Q: The target is an acylphosphatase from Roseburia: MSENRKIRVFYQFNGYVQGVGFRYRMSHLAGYFGVTGWVRNEYDGSVQAELQGLPEEIDMIIQRLCQDRYIEICSMDRKELPLDETERGFHVKY

The starting minibinder is: MAVSLRPITFGNVTLFVIEVEDGDRTRYFEVTGRARDAEEVEENRRLAQEFADLLKEAAEQGDERSFLSRAIRLYERFRRRLRRRQ

Backbone model:
Amino acid sequence: MSENRKIRVFYQFNGYVQGVGFRYRMSHLAGYFGVTGWVRNEYDGSVQAELQGLPEEIDMIIQRLCQDRYIEICSMDRKELPLDETERGFHVKY
Amino acid sequence: MAVSLRPITFGNVTLFVIEVEDGDRTRYFEVTGRARDAEEVEENRRLAQEFADLLKEAAEQGDERSFLSRAIRLYERFRRRLRRRQ
């Protein structure tokens, strides 16, 4: 199966998303799917992330976060970005 | 600019997600919370559809560049209205 269908997306998540394991759960899911990028808490209470990989797998990560018992995503902003072909791994930023 | 309402079901829980597509940006809103039985599903569908209709109206009225800020304002007002019903 060709992997030339990779996309890169920026997300901002608003709601009850800090202090509930959001970043670590996203990092675990990204590792499972082989999605690269980063996730970070912001001062305004939101969480921002960039995810790079197959669209289906990125969507699955988001869907599983929406299903989490303690995470409540009230809104998300999504923007497609150019690929970063040098990126390796997924990192929780502080 | 397109506004759509979509249910997402996992286990016995339903969420109603409103998707707003605007060029290369997509914004998602979830306003009603999780619904766990048929009565809650129907109530949350009705409320989520109401909010989606407000967004469609806002999309028709104004400058495309200001839509997202207006949508966020509508979201906040709608959420405050829902909380006051308690």
């Amino acid at each position: 199966m060709s992997e030339n269908r990779k996309i890169r997306v920026f997300y901002q998540f608003n709601g009850y998303v800090q202090g509930v394991g959001f970043r670590y759960r996203m990092s675990h899911l990204a590792g499972y799917f082989g999605v690269t990028g980063w996730v970070r808490n912001e001062y305004d209470g939101s969480v921002q992330a960039e995810l790079q990989g197959l669209p289906e797998e990125i969507d699955m990560i988001i869907q599983r976060l929406c299903q989490d018992r303690y995470i409540e995503i009230c809104s998300m902003d999504r923007k497609e970005l150019p690929l970063d072909e040098t990126e390796r791994g997924f990192h929780v930023k502080y | 600019m397109a506004v759509s309402l979509r249910p997402i079901t996992f286990g016995n829980v339903t969420l109603f997600v409103i998707e707003v597509e605007d060029g290369d940006r997509t914004r998602y809103f979830e306003v009603t919370g999780r619904a766990r039985d048929a009565e809650e599903v129907e109530e949350n569908r009705r409320l989520a559809q109401e909010f989606a209709d407000l967004l469609k109206e806002a999309a028709e009225q104004g400058d495309e560049r200001s839509f997202l800020s207006r949508a966020i304002r509508l979201y906040e007002r709608f959420r405050r209205r829902l909380r006051r019903r308690q």

All structures and binding effects here are predictions from computer models, not measurements.

The first candidate makes F10L, T26I and R79Q in the binder. What happens?

A: The starting design has no reliable pose, so the old residues have no assignable contacts. The candidate ranks worse. It also lacks a reliable pose, leaving the decline unexplained.

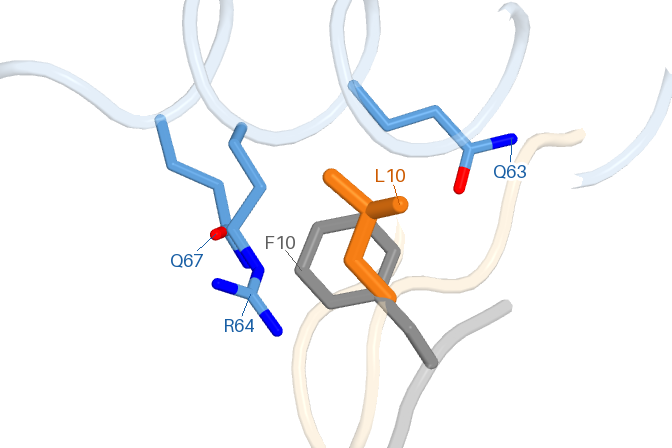
F10L near target Q63, R64 and Q67, with the old binder overlaid on the new pose (old side chain gray, new orange, target blue). Throughout, dashed lines are the polar contacts of just the one model drawn; the text counts only contacts that most of the models share.

Q: What about S66T, I72A and R79Q, all in the binder's second helix?

A: Their original contacts are likewise unknown. Predicted binding is weaker, again without a credible pose, so the starting design remains the parent sequence.

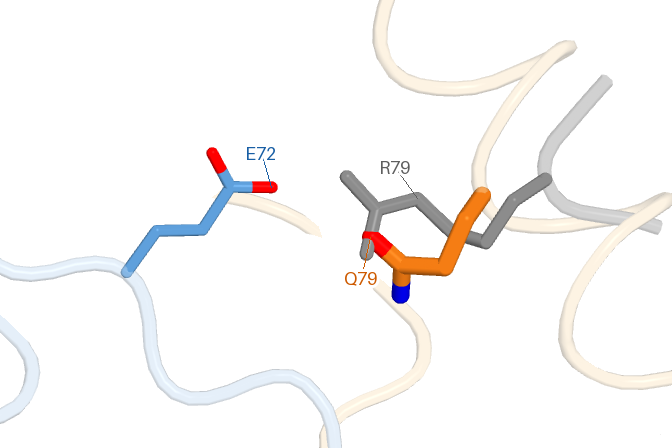
R79Q near target E72, with the old binder overlaid on the new pose.

Q: And F10L in the first strand, with T26I and E30I in the third?

A: From the same uncertain start, predicted affinity is higher, and this becomes the parent sequence. A defined interface appears: binder L10 rests against target Q63 and Q67, while binder I26 and I30 form backbone hydrogen bonds with target R78 and C74, pairing strand with strand. I30 also contacts target I73. Replacing a charge with a branched, strand-friendly hydrophobe plausibly suits this spot, though the first candidate also differs at position 79, so E30I is not isolated.

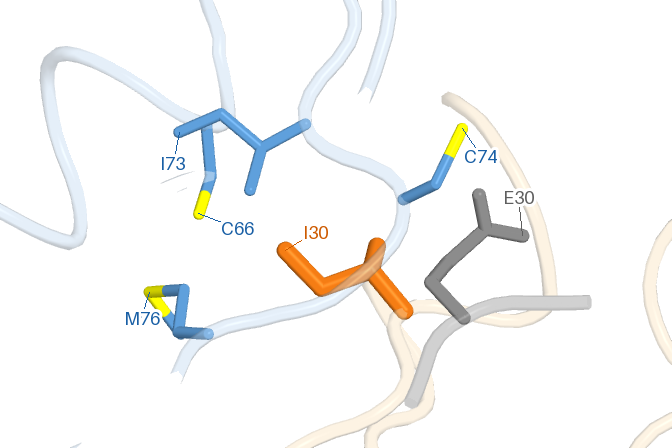
E30I beside target C66, I73, C74 and M76.

Q: How do R25L and L47I fare?

A: Binder R25 only grazes target D77, R78 and K79; L47, in the first helix, has no lasting contact. Predicted binding is much stronger, and both carry forward. Their contacts hardly change, but binder I8 gains a backbone hydrogen bond to target Q67, and L10 reaches target M60 and R64. Removing a positive charge near R78 and K79 may help, as might altered internal packing.

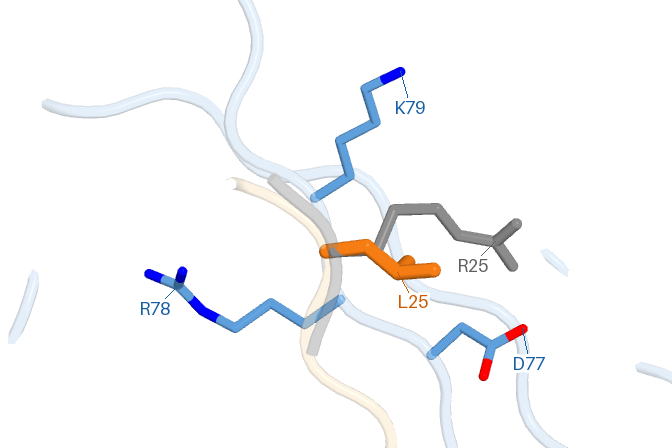
R25L beside target D77, R78 and K79.

Q: What follows from T9A, L25M and F29Q?

A: Binder T9 brushes target Q67, L25 skims target residues 77 to 79, and F29 lies against target S75. The candidate ranks far worse. No dependable pose remains; losing the aromatic ring from the pairing strand is one possible cause.

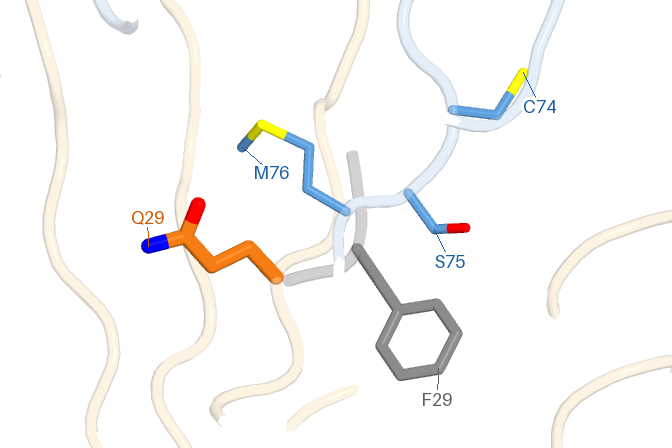
F29Q near target C74, S75 and M76, overlaid on the earlier pose.

Q: What about L10F, I30V and R83K?

A: Binder L10 contacts target M60, Q63, R64 and Q67; I30 contacts I73 and bonds to C74; R83 grazes Y16 and E72. These substitutions are expected to reduce affinity. Binder F10 keeps only Q67, V30 retains its bond but packs against C74 instead of I73, and K83 has no lasting partner. Binder I8 loses its hydrogen bond too. The rigid ring and shorter valine may both fit less snugly.

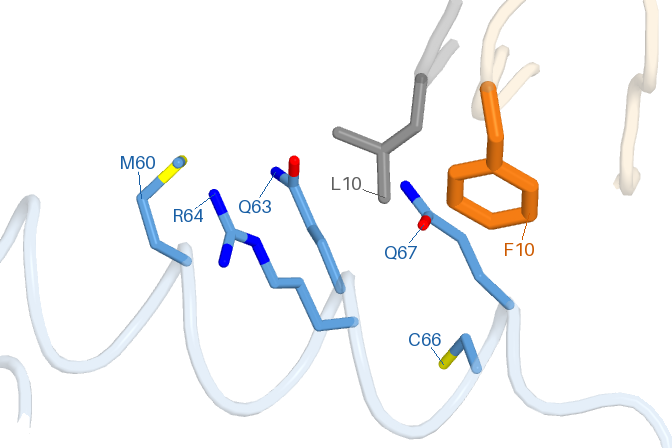
L10F beside target M60, Q63, R64, C66 and Q67.

Q: And T32K, Y75N and R79Q?

A: Binder T32, in a loop, has no persistent contact. Y75 lies against target C74 and hydrogen-bonds to its backbone, while R79 forms a salt bridge with target E72. The candidate ranks better and becomes the parent sequence. Binder K32 now hydrogen-bonds to the backbone of target C66. N75 largely withdraws, Q79 and I30 settle against target C74, and R83 meets target Y16. Binder L10 replaces I8 in bonding to Q67, though some first-strand packing is lost. Lysine's reach and reduced crowding around C74 may outweigh the losses.

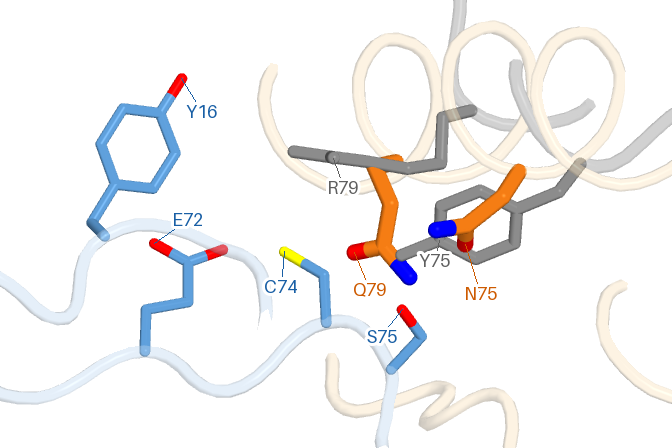
R79Q and Y75N beside target Y16, E72, C74 and S75.

Q: What do L25F, F29E and R83E do?

A: Binder L25 is peripheral, F29 covers target S75, and R83 lies on target Y16 while forming a salt bridge with E72. Predicted affinity is much lower. Binder F25 reaches target F10 and K79, but E29 scarcely touches the target, E83 sits near the like-charged E72, and L10 loses its bond to Q67. Repulsion and lost packing probably outweigh the additions.

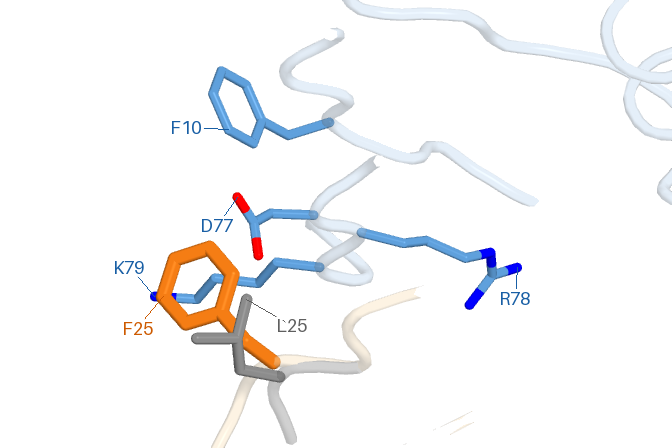
L25F beside target F10, D77, R78 and K79.

Q: How about R27K, Y28M and F29Y along the pairing strand?

A: Binder R27 rests on target D77, Y28 contacts M76 and R78 with a backbone bond to M76, and F29 covers S75. Predicted binding is about the same, so the parent sequence stays. K27 forms a salt bridge with D77, while M28 and Y29 preserve the old contacts. Retaining charge, hydrophobic bulk and a similar ring, respectively, appears sufficient.

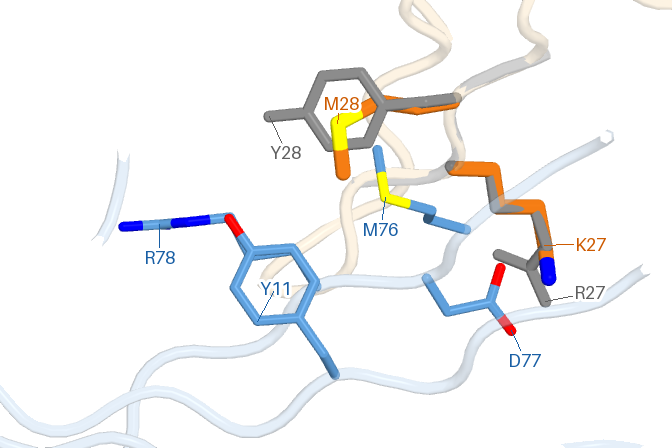
Y28M and R27K beside target Y11, M76, D77 and R78.

Q: And L10I, F29W and I30L?

A: Binder L10 contacts target Q63 and Q67, F29 covers S75, and I30 fits against I73 and C74. The set is expected to hurt considerably. W29 still covers S75, but I10 loses Q63 and the bond to Q67, and L30 keeps only its backbone bond. Leucine and isoleucine are the same size, so branching position likely matters.

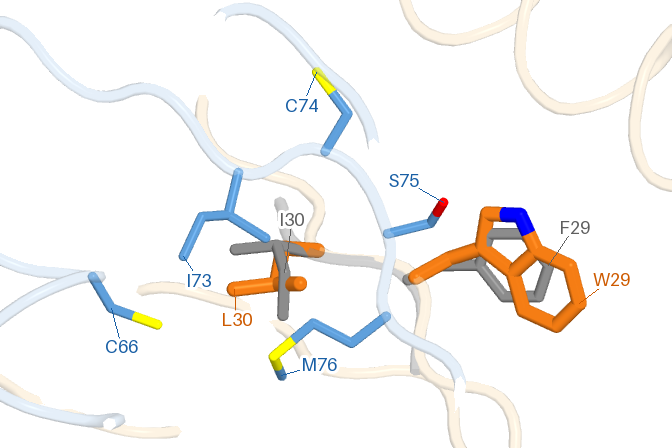
I30L and F29W beside target C66, I73, C74, S75 and M76.

Q: What if Y28M accompanies I30W?

A: Binder Y28 lies on target M76 and R78, and I30 on I73 and C74. Predicted binding is much weaker. M28 preserves its contacts, while W30 additionally reaches target C66 and M76. Since Y28M appeared in a neutral candidate, tryptophan is the likelier culprit, perhaps too bulky despite touching more.

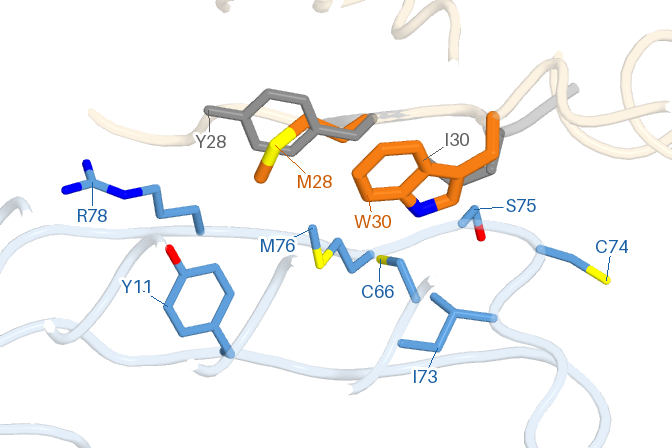
I30W and Y28M beside target Y11, C66, I73, C74, S75, M76 and R78.

Q: What comes of G11E, I26V and R83Q?

A: Binder G11, in a loop, brushes target Q67; I26 bonds to R78's backbone; R83 engages Y16 and E72. The candidate ranks much worse. V26 keeps the bond, E11 merely grazes target R64, and the bond to Q67 shifts from binder L10 to V13. Q83 loses both the packing and the salt bridge, a likely cost, and the loop may miss glycine's flexibility.

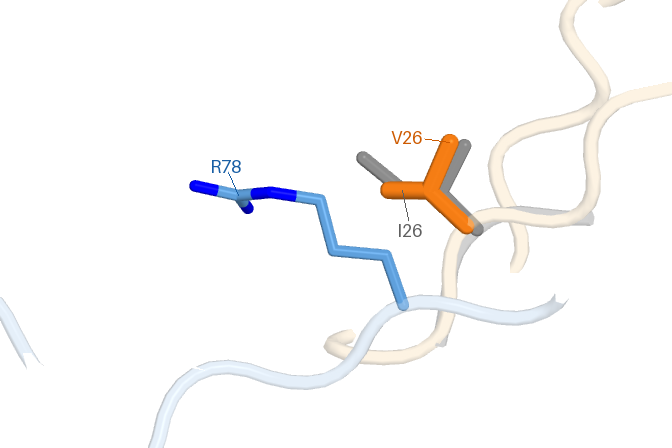
I26V beside target R78.

Q: What about E40M and F51L in the binder's first helix?

A: Neither old residue has a stable target contact. Predicted affinity is lower. The replacements make none either, but binder I30 loses packing against target C74, while L15 and K32 gain contacts with target C66 and D68. Any effect is probably indirect, through the binder's fold.

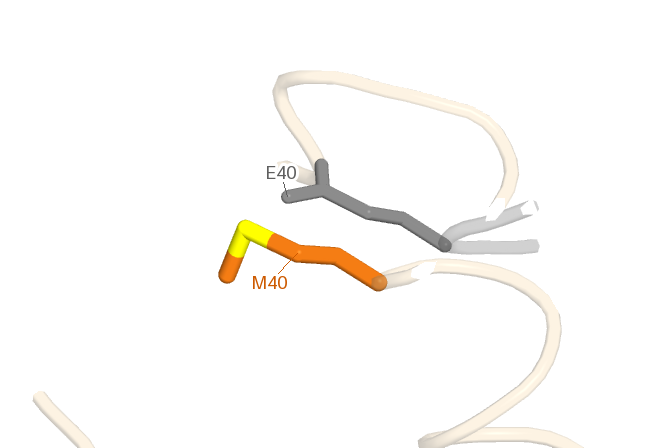
E40M, with no target residue close enough to draw.

Q: And G11T, F29L and Q79R?

A: Binder G11 skims target Q67, F29 covers S75, and Q79 rests on C74. These are expected to reduce affinity sharply. The pose becomes unreliable. Earlier designs held a pose with R79, so losing the glycine or the ring seems more suspect.

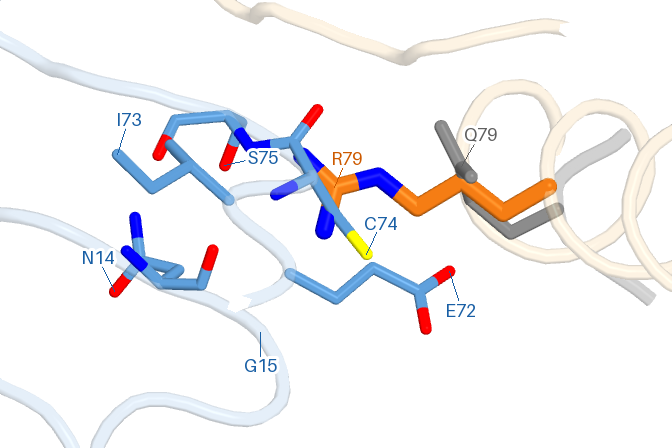
Q79R near target N14, G15, E72, I73, C74 and S75, overlaid on the earlier pose.

Q: How do V3I and E64L fare?

A: Binder V3, in the first strand, and E64, in the second helix, have no lasting target contacts. The candidate ranks far worse. Both positions stay off the interface. That helix gains contacts with target N14, G15 and C74, while binder I30 loses packing against C74. These shifts do not clearly explain so large a drop.

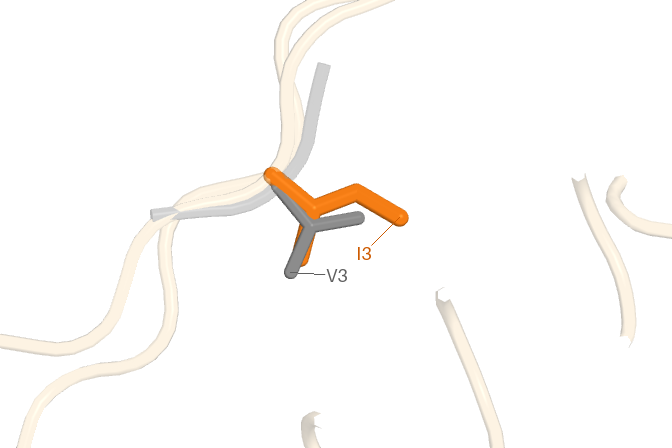
V3I, with no target residue close enough to draw.

Q: What about L15N and Y28R?

A: Binder L15, in the second strand, grazes target C66; Y28 lies on M76 and R78. Predicted binding is far weaker, and no trustworthy pose survives. Arginine may be repelled by target R78, unlike the neutral tyrosine or methionine, while asparagine could loosen the binder's core.

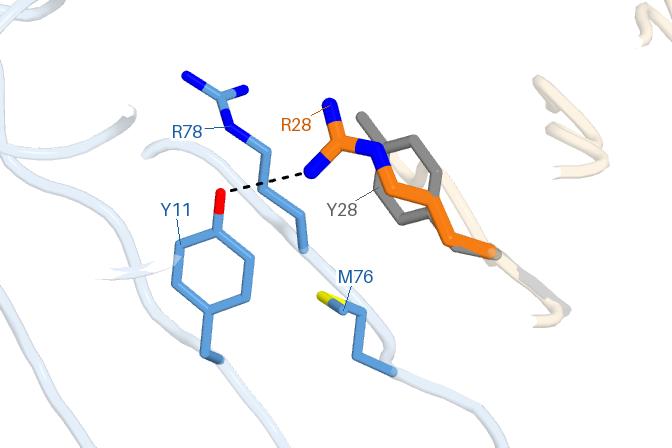
Y28R near target Y11, M76 and R78, overlaid on the earlier pose.

Q: Which design is best overall?

A: The seventh candidate, carrying F10L, R25L, T26I, E30I, T32K, L47I, Y75N and R79Q. It ranks far better than the start, with a confidently predicted interface.

Its sequence is: MAVSLRPITLGNVTLFVIEVEDGDLIRYFIVKGRARDAEEVEENRRIAQEFADLLKEAAEQGDERSFLSRAIRLNERFQRRLRRRQ

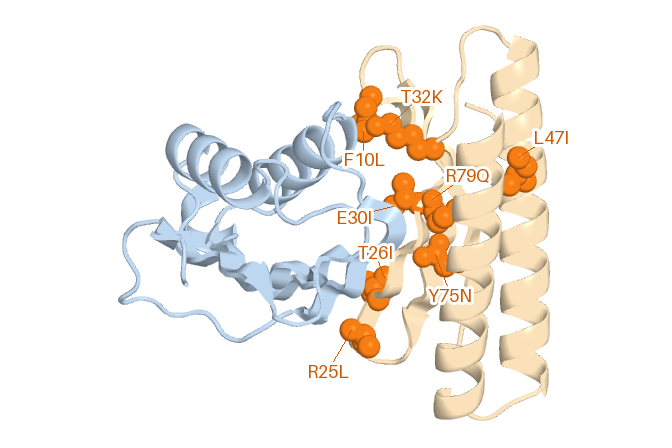
The final complex, with target pale blue, binder pale orange and substituted side chains as orange spheres.

Q: What does this target want from a binder?

A: The predictions favor a strand whose positions 26, 28 and 30 pair with the backbone of target R78, M76 and C74. Although the substitutions always come in groups, the pattern suggests isoleucine at 30, tyrosine or methionine at 28, phenylalanine or tyrosine at 29 over target S75, and a positive residue at 27 beside target D77.

Around that strand, they favor binder L10 against target Q63 and Q67, K32 reaching the backbone of C66, Q79 on C74, and R83 engaging Y16 and E72. They argue against like charges facing target E72 or R78, replacing binder G11, losing the ring at 29, and changing the shape at 10 or 30. Even positions away from the interface call for caution, and extra contacts alone do not ensure higher predicted affinity.